# Side-chain changes in a minibinder against a DUF6879 protein

The target is a DUF6879 domain-containing protein from Actinomycetota.

Target sequence: MRPPQWATKSGRRLNLDEFGTWFLDAWSRTESRFLKLECWQSYREREVTTSQVAHERGDVQEARRLLRQESETERSLYEDVERKGIDYARIRLIQEPLTAYLEYELIAYRIRAAMGETIEIVRCAPSMRLPDDEHFDFLLFDRHTALIHDYGDIGLQSGGWMTQDAAVISSLEKKAVALRQRAVPFEEFMTAV

Starting binder sequence: SKMESLVRIAKTLRERLKRDYGGASEDEISEMLVKLLQTLIAFLFGYLKVSDDEIKEIVRRSR

The predicted pose of the binder on its target:
């Protein structure tokens, strides 16, 4: 559902265009850490990529081929992150059995991990409701900015909130750090699946 | 405006590139900045619509 009001009430509401602009601003000022917390078991896409279309019709090999092409532009980002020593992590909460969206997403993650993206998996009990008041999507840039996603009721992003409130950022950081302590590296998760 | 915000952001990124690549010319820094912005905007997966021509203008104005 929507993020809790304690996280958003002091934030600035953003539409999608503003969300992207604030991402670039916050990224430009990031010196040491970028964390991306993702909780939805299925997201709705405004524009479904050709790889996702291929996967949805069962053509897994074509989906993988297209994902390699689609993801190639991200290679230089991950190389630059490593060169600059930025602690970059995608923290992905996963419930089993996997949704069709997650099956597709794991193919993409294998490609991105090979390019250098740090992906950390948190296994969640099937009884958990995701997202909930404790588990919602946000981006954390060092300790100076958080962007909180608004995925509405169905996982379709309409925008989000930007906050630079130190107390909110501290609380989000504590949530992310706690989840990272429970997480396993993507490669370890894939061996056990 | 969006363009004014993006020019300000580009100036910040330019200063970081100059710090990291102190021997590079202004033209070399500008070329790096175009590529960096293209990469970051692609990473946003369509959230921020900025054309290649707009990126070049943003970089020009950031000098």
């Amino acid at each position: 559902m929507r993020p809790p009001q304690w996280a958003t009430k002091s934030g600035r509401r953003l539409n999608l265009d503003e969300f992207g602009t604030w991402f670039l601003d916050a990224w430009s000022r990031t010196e040491s850490r970028f964390l991306k917390l993702e909780c939805w078991q299925s997201y709705r896409e405004r524009e479904v990529t050709t790889s996702q279309v291929a996967h949805e019709r069962g053509d897994v090999q074509e989906a993988r081929r297209l994902l390699r092409q689609e993801s190639e532009t991200e290679r230089s980002l991950y190389e630059d992150v490593e060169r600059k020593g930025i602690d970059y992590a995608r923290i992905r909460l996963i419930q089993e059995p996997l949704t069709a969206y997650l099956e597709y997403e794991l193919i993409a993650y294998r490609i991105r991990a090979a390019m250098g993206e740090t992906i950390e998996i948190v296994r969640c009990a099937p009884s958990m409701r995701l997202p909930d008041d404790e588990h919602f999507d946000f981006l954390l840039f060092d300790r100076h900015t958080a962007l909180i996603h608004d995925y509405g009721d169905i996982g379709l992003q309409s925008g989000g909130w930007m906050t630079q409130d130190a107390a909110v950022i501290s609380s989000l950081e504590k949530k992310a750090v706690a989840l990272r302590q429970r997480a396993v590296p993507f490669e370890e998760f894939m061996t056990a699946v | 405006s969006k363009m004014e915000s993006l020019v300000r952001i580009a100036k910040t990124l330019r200063e970081r590139l100059k710090r990291d690549y102190g021997g590079a010319s202004e033209d070399e820094i500008s070329e790096m900045l175009v590529k960096l912005l293209q990469t970051l905007i692609a990473f946003l997966f369509g959230y921020l619509k900025v054309s290649d021509d707009e990126i070049k203008e943003i970089v020009r104005r950031s000098r």

All structures and outcomes described here are computed predictions, plausible but untested by experiment.

## 1. Tyrosine in place of Thr39

Tyrosine in place of Thr39, in the binder's second helix, leaves computed binding about the same. Threonine rests against target Leu77, while tyrosine, in a different binding pose, also reaches target Trp27 and hydrogen-bonds to Asp80. The added contacts bring no evident benefit, and the starting design remains the current lead.

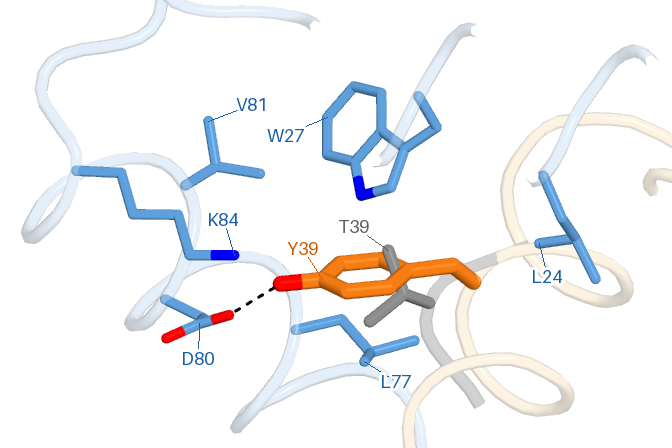
Tyrosine (orange) in place of Thr39 (gray) near target Trp27, Leu77 and Asp80 (blue), with the old binder overlaid on the new pose. Each close-up shows one of several predicted models, with close polar atoms joined by dashes; the text counts only contacts that most of the models share.

## 2. Asparagine in place of Lys2

Early in the first helix, asparagine in place of Lys2 is predicted to make little difference to binding. Lysine's salt bridge to target Asp17 disappears, and the repositioned binder instead forms a backbone hydrogen bond with target Glu47. One polar interaction may compensate for the other. The change is not kept.

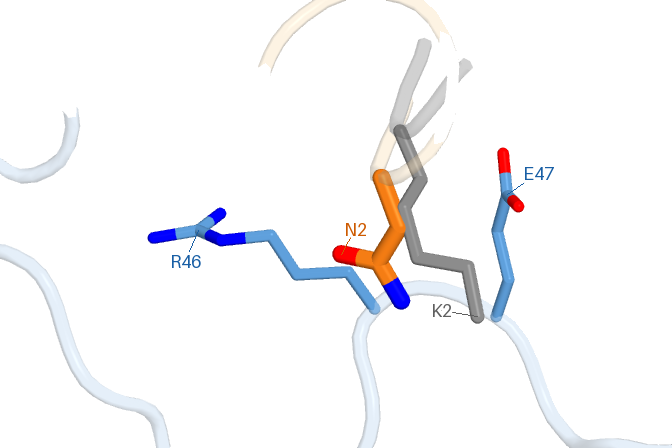
Asparagine in place of Lys2 near target Arg46 and Glu47, with the old binder overlaid on the new pose.

## 3. Serine in place of Leu40

Serine in place of Leu40, in the second helix, is predicted to weaken binding. Leucine lies against target Leu24 and Trp27, whereas the variant cannot be placed reliably on the target. Serine is probably too small and polar to cover this hydrophobic surface, and leucine stays.

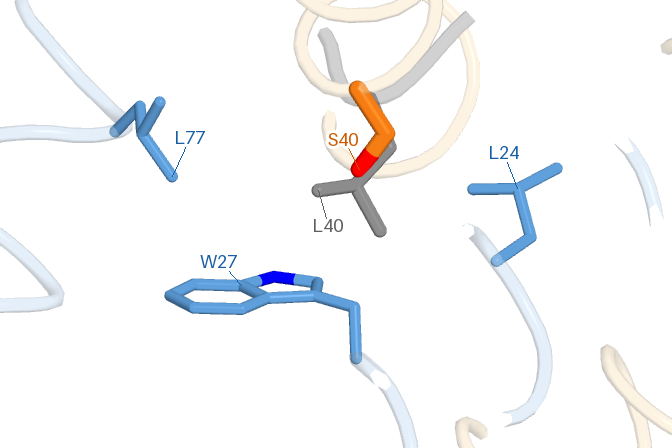
Serine in place of Leu40, with target Leu24, Trp27 and Leu77.

## 4. Asparagine in place of Arg16, glycine in place of Ala42, valine in place of Tyr47

This step combines asparagine in place of Arg16 in the first helix, glycine in place of Ala42 in the second, and valine in place of Tyr47 in the following loop. Computed binding goes up sharply, and all three enter the current lead.

Asparagine keeps arginine's hydrogen bond to the backbone of target Ser28 but loses the salt bridge to Glu31. Glycine gives up a faint contact with target Thr73. Valine still meets target Leu16 and Phe19, without tyrosine's hydrogen bond to Gln157. Elsewhere, binder Tyr21 gains contact with target Arg83. A compact nonpolar residue may suit position 47, but the changes are not tested separately, so none can take the credit.

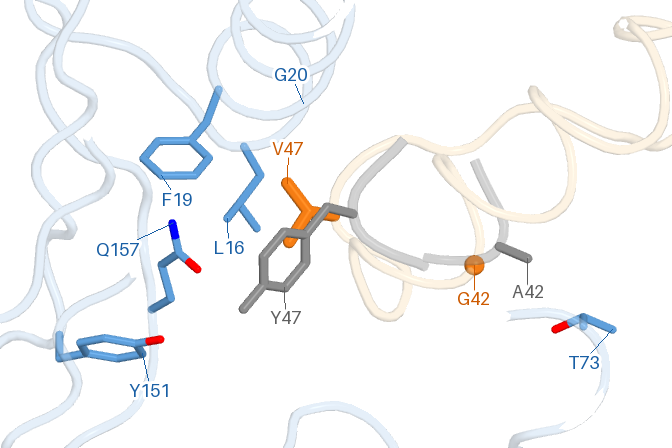
Valine in place of Tyr47 and glycine in place of Ala42, with target Leu16, Phe19, Thr73 and Gln157.

## 5. Arginine in place of Leu40

With arginine in place of Leu40, the design is predicted to bind much more weakly. Leucine's fit against target Leu24 and Trp27 gives way to an uncertain placement of the whole binder. Since both a long charged residue and a small polar one fare poorly, the site probably calls for hydrophobicity. The current lead is unchanged.

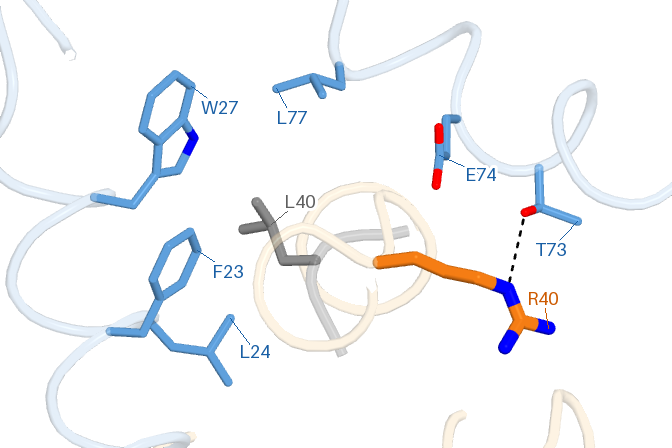
Arginine in place of Leu40, with target Phe23, Leu24, Trp27 and Leu77.

## 6. Glycine in place of Phe45

Glycine in place of Phe45, in the loop after the second helix, is predicted to strengthen binding greatly and is carried forward. Phenylalanine only grazes target Arg112, and glycine has no consistent partner, but binder Phe43 now reaches target Lys36. These contacts hardly explain so large a gain. Glycine permits backbone angles unfavorable to other residues, which may help the loop turn and its neighbors settle.

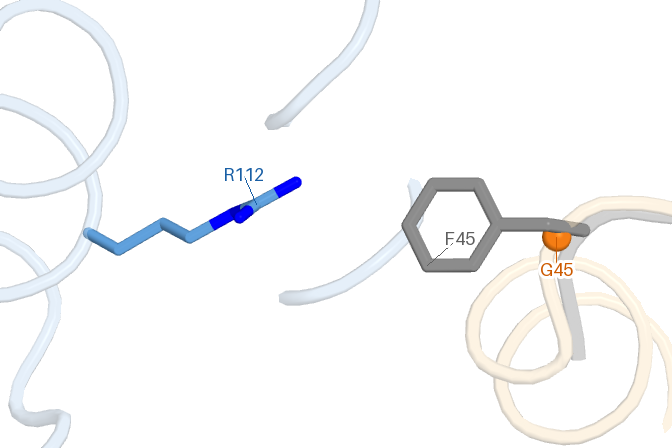
Glycine in place of Phe45, with target Arg112.

## 7. Tryptophan in place of Tyr21, asparagine in place of Leu36, histidine in place of Leu48

Tryptophan in place of Tyr21 and histidine in place of Leu48, both in loops, accompany asparagine in place of Leu36 in the second helix. Computed binding goes down steeply, and none is kept.

The binder adopts another pose. Position 21 loses its hydrogen bond and contact with target Arg83, and position 36 leaves target Asp80 to skim Leu24. Histidine makes no lasting contact where leucine covers target Asp17, Gly20 and Leu24. Losing that nonpolar cover is a plausible cost, although the three effects cannot be separated.

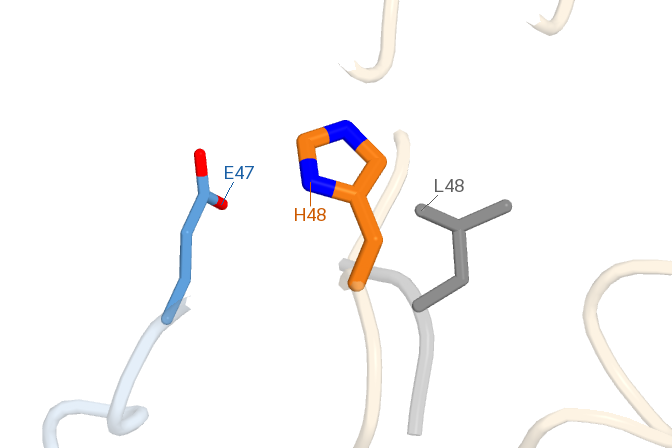
Histidine in place of Leu48 near target Glu47, with the old binder overlaid on the new pose.

## 8. Serine in place of Thr39

With serine in place of Thr39, the design is predicted to bind more tightly and becomes the current lead. Threonine lies along the target helix from Thr73 to Leu77, hydrogen-bonding to the backbone of Thr73. Serine keeps that bond and adds one to the backbone of Leu77, while binder Leu40 gains contact with target Phe23. Removing a methyl group may let the hydroxyl fit closer to the helix, an advantage the bulky tyrosine of step 1 would not offer.

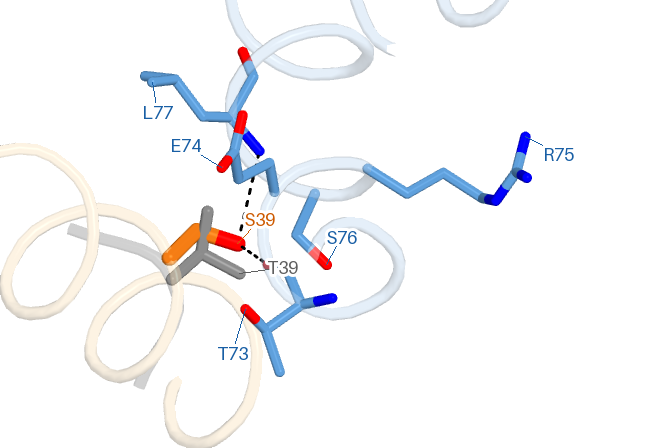
Serine in place of Thr39, with target Thr73, Glu74, Ser76 and Leu77.

## 9. Proline in place of Ser51

Proline in place of Ser51 has no appreciable effect on predicted binding. Neither residue engages the target persistently from this loop position, and restricting the backbone here appears to offer nothing. Serine is retained.

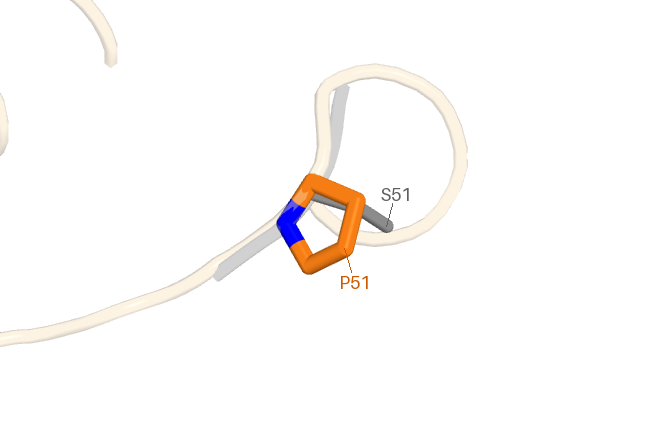
Proline in place of Ser51, with no target residue near enough to be drawn.

## 10. Arginine in place of Leu40, aspartate in place of Leu48, threonine in place of Lys49

Together, arginine in place of Leu40, aspartate in place of Leu48 and threonine in place of Lys49 are predicted to weaken binding severely. In the current lead, Leu40 meets target Phe23, Leu24, Trp27 and Leu77. In the binder's loop, Leu48 covers target Asp17, Gly20 and Leu24, and Lys49 pairs with target Glu47.

The variant has no dependable bound arrangement and is set aside. Arginine alone is damaging in step 5 and could account for the result. Aspartate might also repel target Asp17, but neither loop change is isolated.

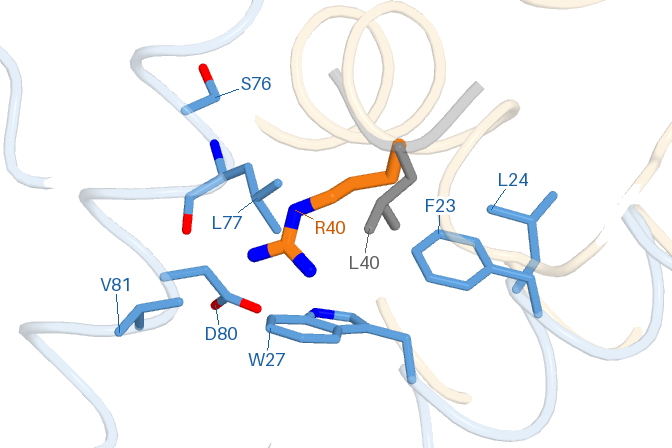
Arginine in place of Leu40 near target Phe23, Leu24, Trp27 and Leu77, with the variant overlaid on the earlier pose.

## 11. Phenylalanine in place of Leu6

With phenylalanine in place of Leu6, in the first helix, computed binding holds roughly level. The ring sits against target Thr21 and Leu24, which leucine only brushes. However, binder Ile9 loses target Thr21 and binder Val47 loses target Phe19, so contact seems merely to be redistributed. Leucine remains.

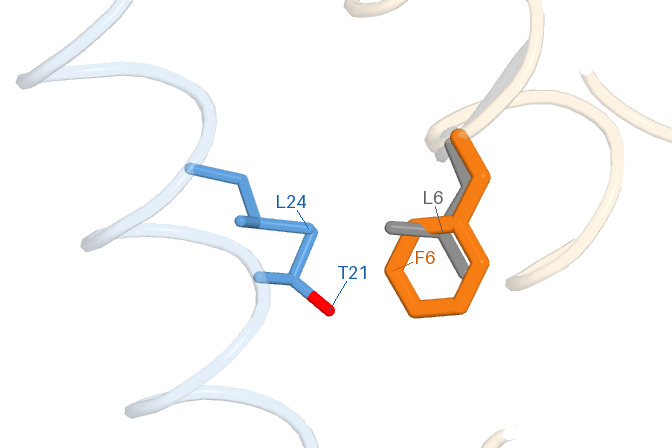
Phenylalanine in place of Leu6, with target Thr21 and Leu24.

## 12. Glutamate in place of Lys35

Glutamate in place of Lys35, in the second helix, leaves predicted binding essentially unchanged. Lysine has glancing contacts with target Thr73 and Ser76, and glutamate with Ser76 alone. Neither forms a salt bridge with the target, which may explain why reversing the charge is tolerated. The change is dropped.

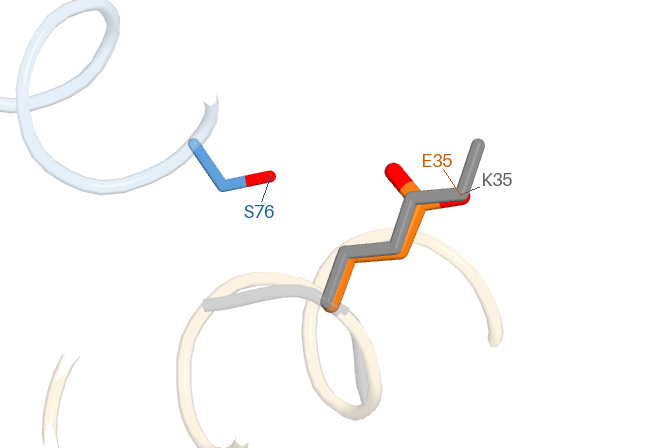
Glutamate in place of Lys35, with target Ser76.

## 13. Phenylalanine in place of Tyr21

The design with phenylalanine in place of Tyr21 is predicted to bind about as tightly as the current lead. The ring still lies against target Arg83, but the hydrogen bond to that residue is lost, suggesting that the bond contributes little. Tyrosine is kept.

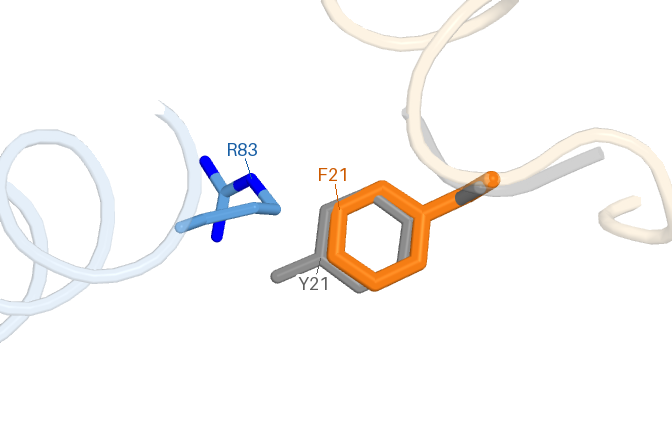
Phenylalanine in place of Tyr21, with target Arg83.

## 14. Tyrosine in place of Leu13

In the first helix, tyrosine in place of Leu13 scarcely moves computed binding. Leucine contacts only target Ser28, whereas tyrosine also reaches Leu24 and Trp27 and hydrogen-bonds to the backbones of Leu24 and Ser28. Binder Ser39 gains a hydrogen bond to the backbone of target Glu74, and binder Asp20 no longer sits near the like charge of target Asp80, though binder Ile9 loses target Thr21. These mostly favorable differences do not explain the flat outcome. Leucine stays.

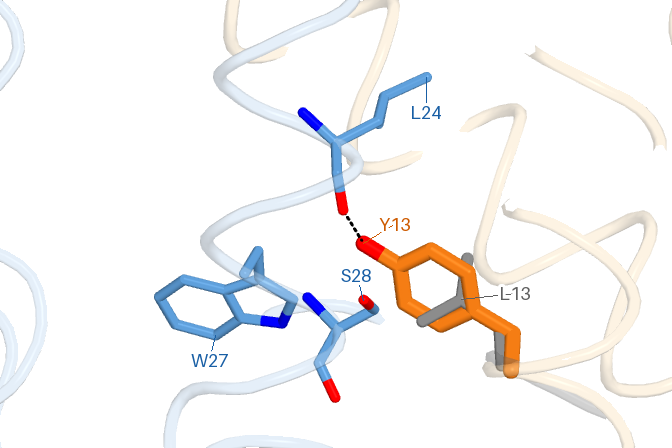
Tyrosine in place of Leu13, with target Leu24, Trp27 and Ser28.

## 15. Serine in place of Asp20

Serine in place of Asp20, at the end of the first helix, is predicted to leave binding much as it is. Aspartate forms a salt bridge with target Arg83 but lies near the negatively charged Asp80. Serine removes that repulsion and hydrogen-bonds to Arg83, while binder Tyr21 loses its own hydrogen bond there. Gains and losses plausibly cancel, and the change is not adopted.

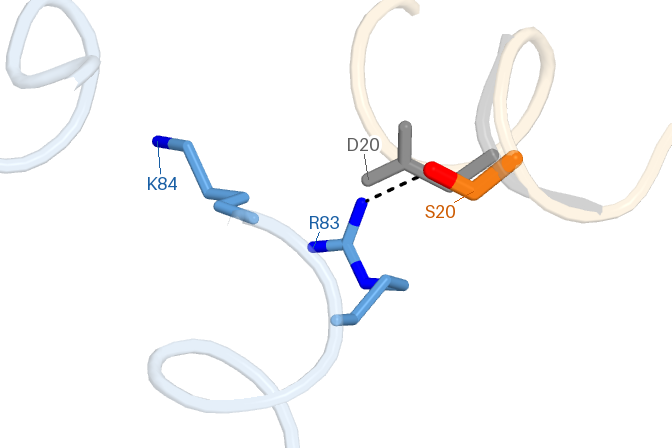
Serine in place of Asp20, with target Arg83 and Lys84.

## The resulting design

The best design overall is the one from step 8, predicted to bind far more tightly than the start. It carries asparagine in place of Arg16, serine in place of Thr39, glycine in place of both Ala42 and Phe45, and valine in place of Tyr47. Its interface is modelled with confidence.

Final binder sequence: SKMESLVRIAKTLRENLKRDYGGASEDEISEMLVKLLQSLIGFLGGVLKVSDDEIKEIVRRSR

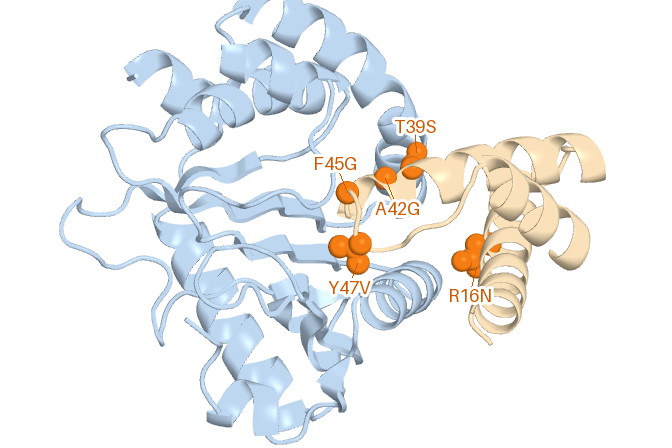
The final complex, with the target pale blue, the binder pale orange and side chains that differ from the start as orange spheres.

## What the target wants from a binder

The predictions favor a hydrophobic center built from the binder's second helix and the following loop. Leu40, against target Phe23, Leu24, Trp27 and Leu77, has the clearest support. Judging from contacts, the center also needs an aromatic residue at 43, reaching target Phe23, Phe34, Lys36 and Leu77, and aliphatic residues at 44, 47 and 48, along the target helix from Leu16 to Leu24. Beside this center, the predictions prefer serine at 39, which bonds to target backbone, and glycine at 45. Asn16, Gly42 and Val47 are supported only as a group.

At the rim, binder Ile9, Thr12, Leu13 and Asn16 follow the target helix from Thr21 to Ser28. Binder Lys2 and Lys49 pair with target Asp17 and Glu47, and binder Asp20 and Tyr21 meet target Arg83. The single changes tried around this rim are tolerated, but extra bulk or hydrogen bonds bring no predicted gain. The predictions argue most clearly against polar or charged residues at position 40 and, on the weaker evidence of combined changes, against polar replacements for Leu36 and Leu48.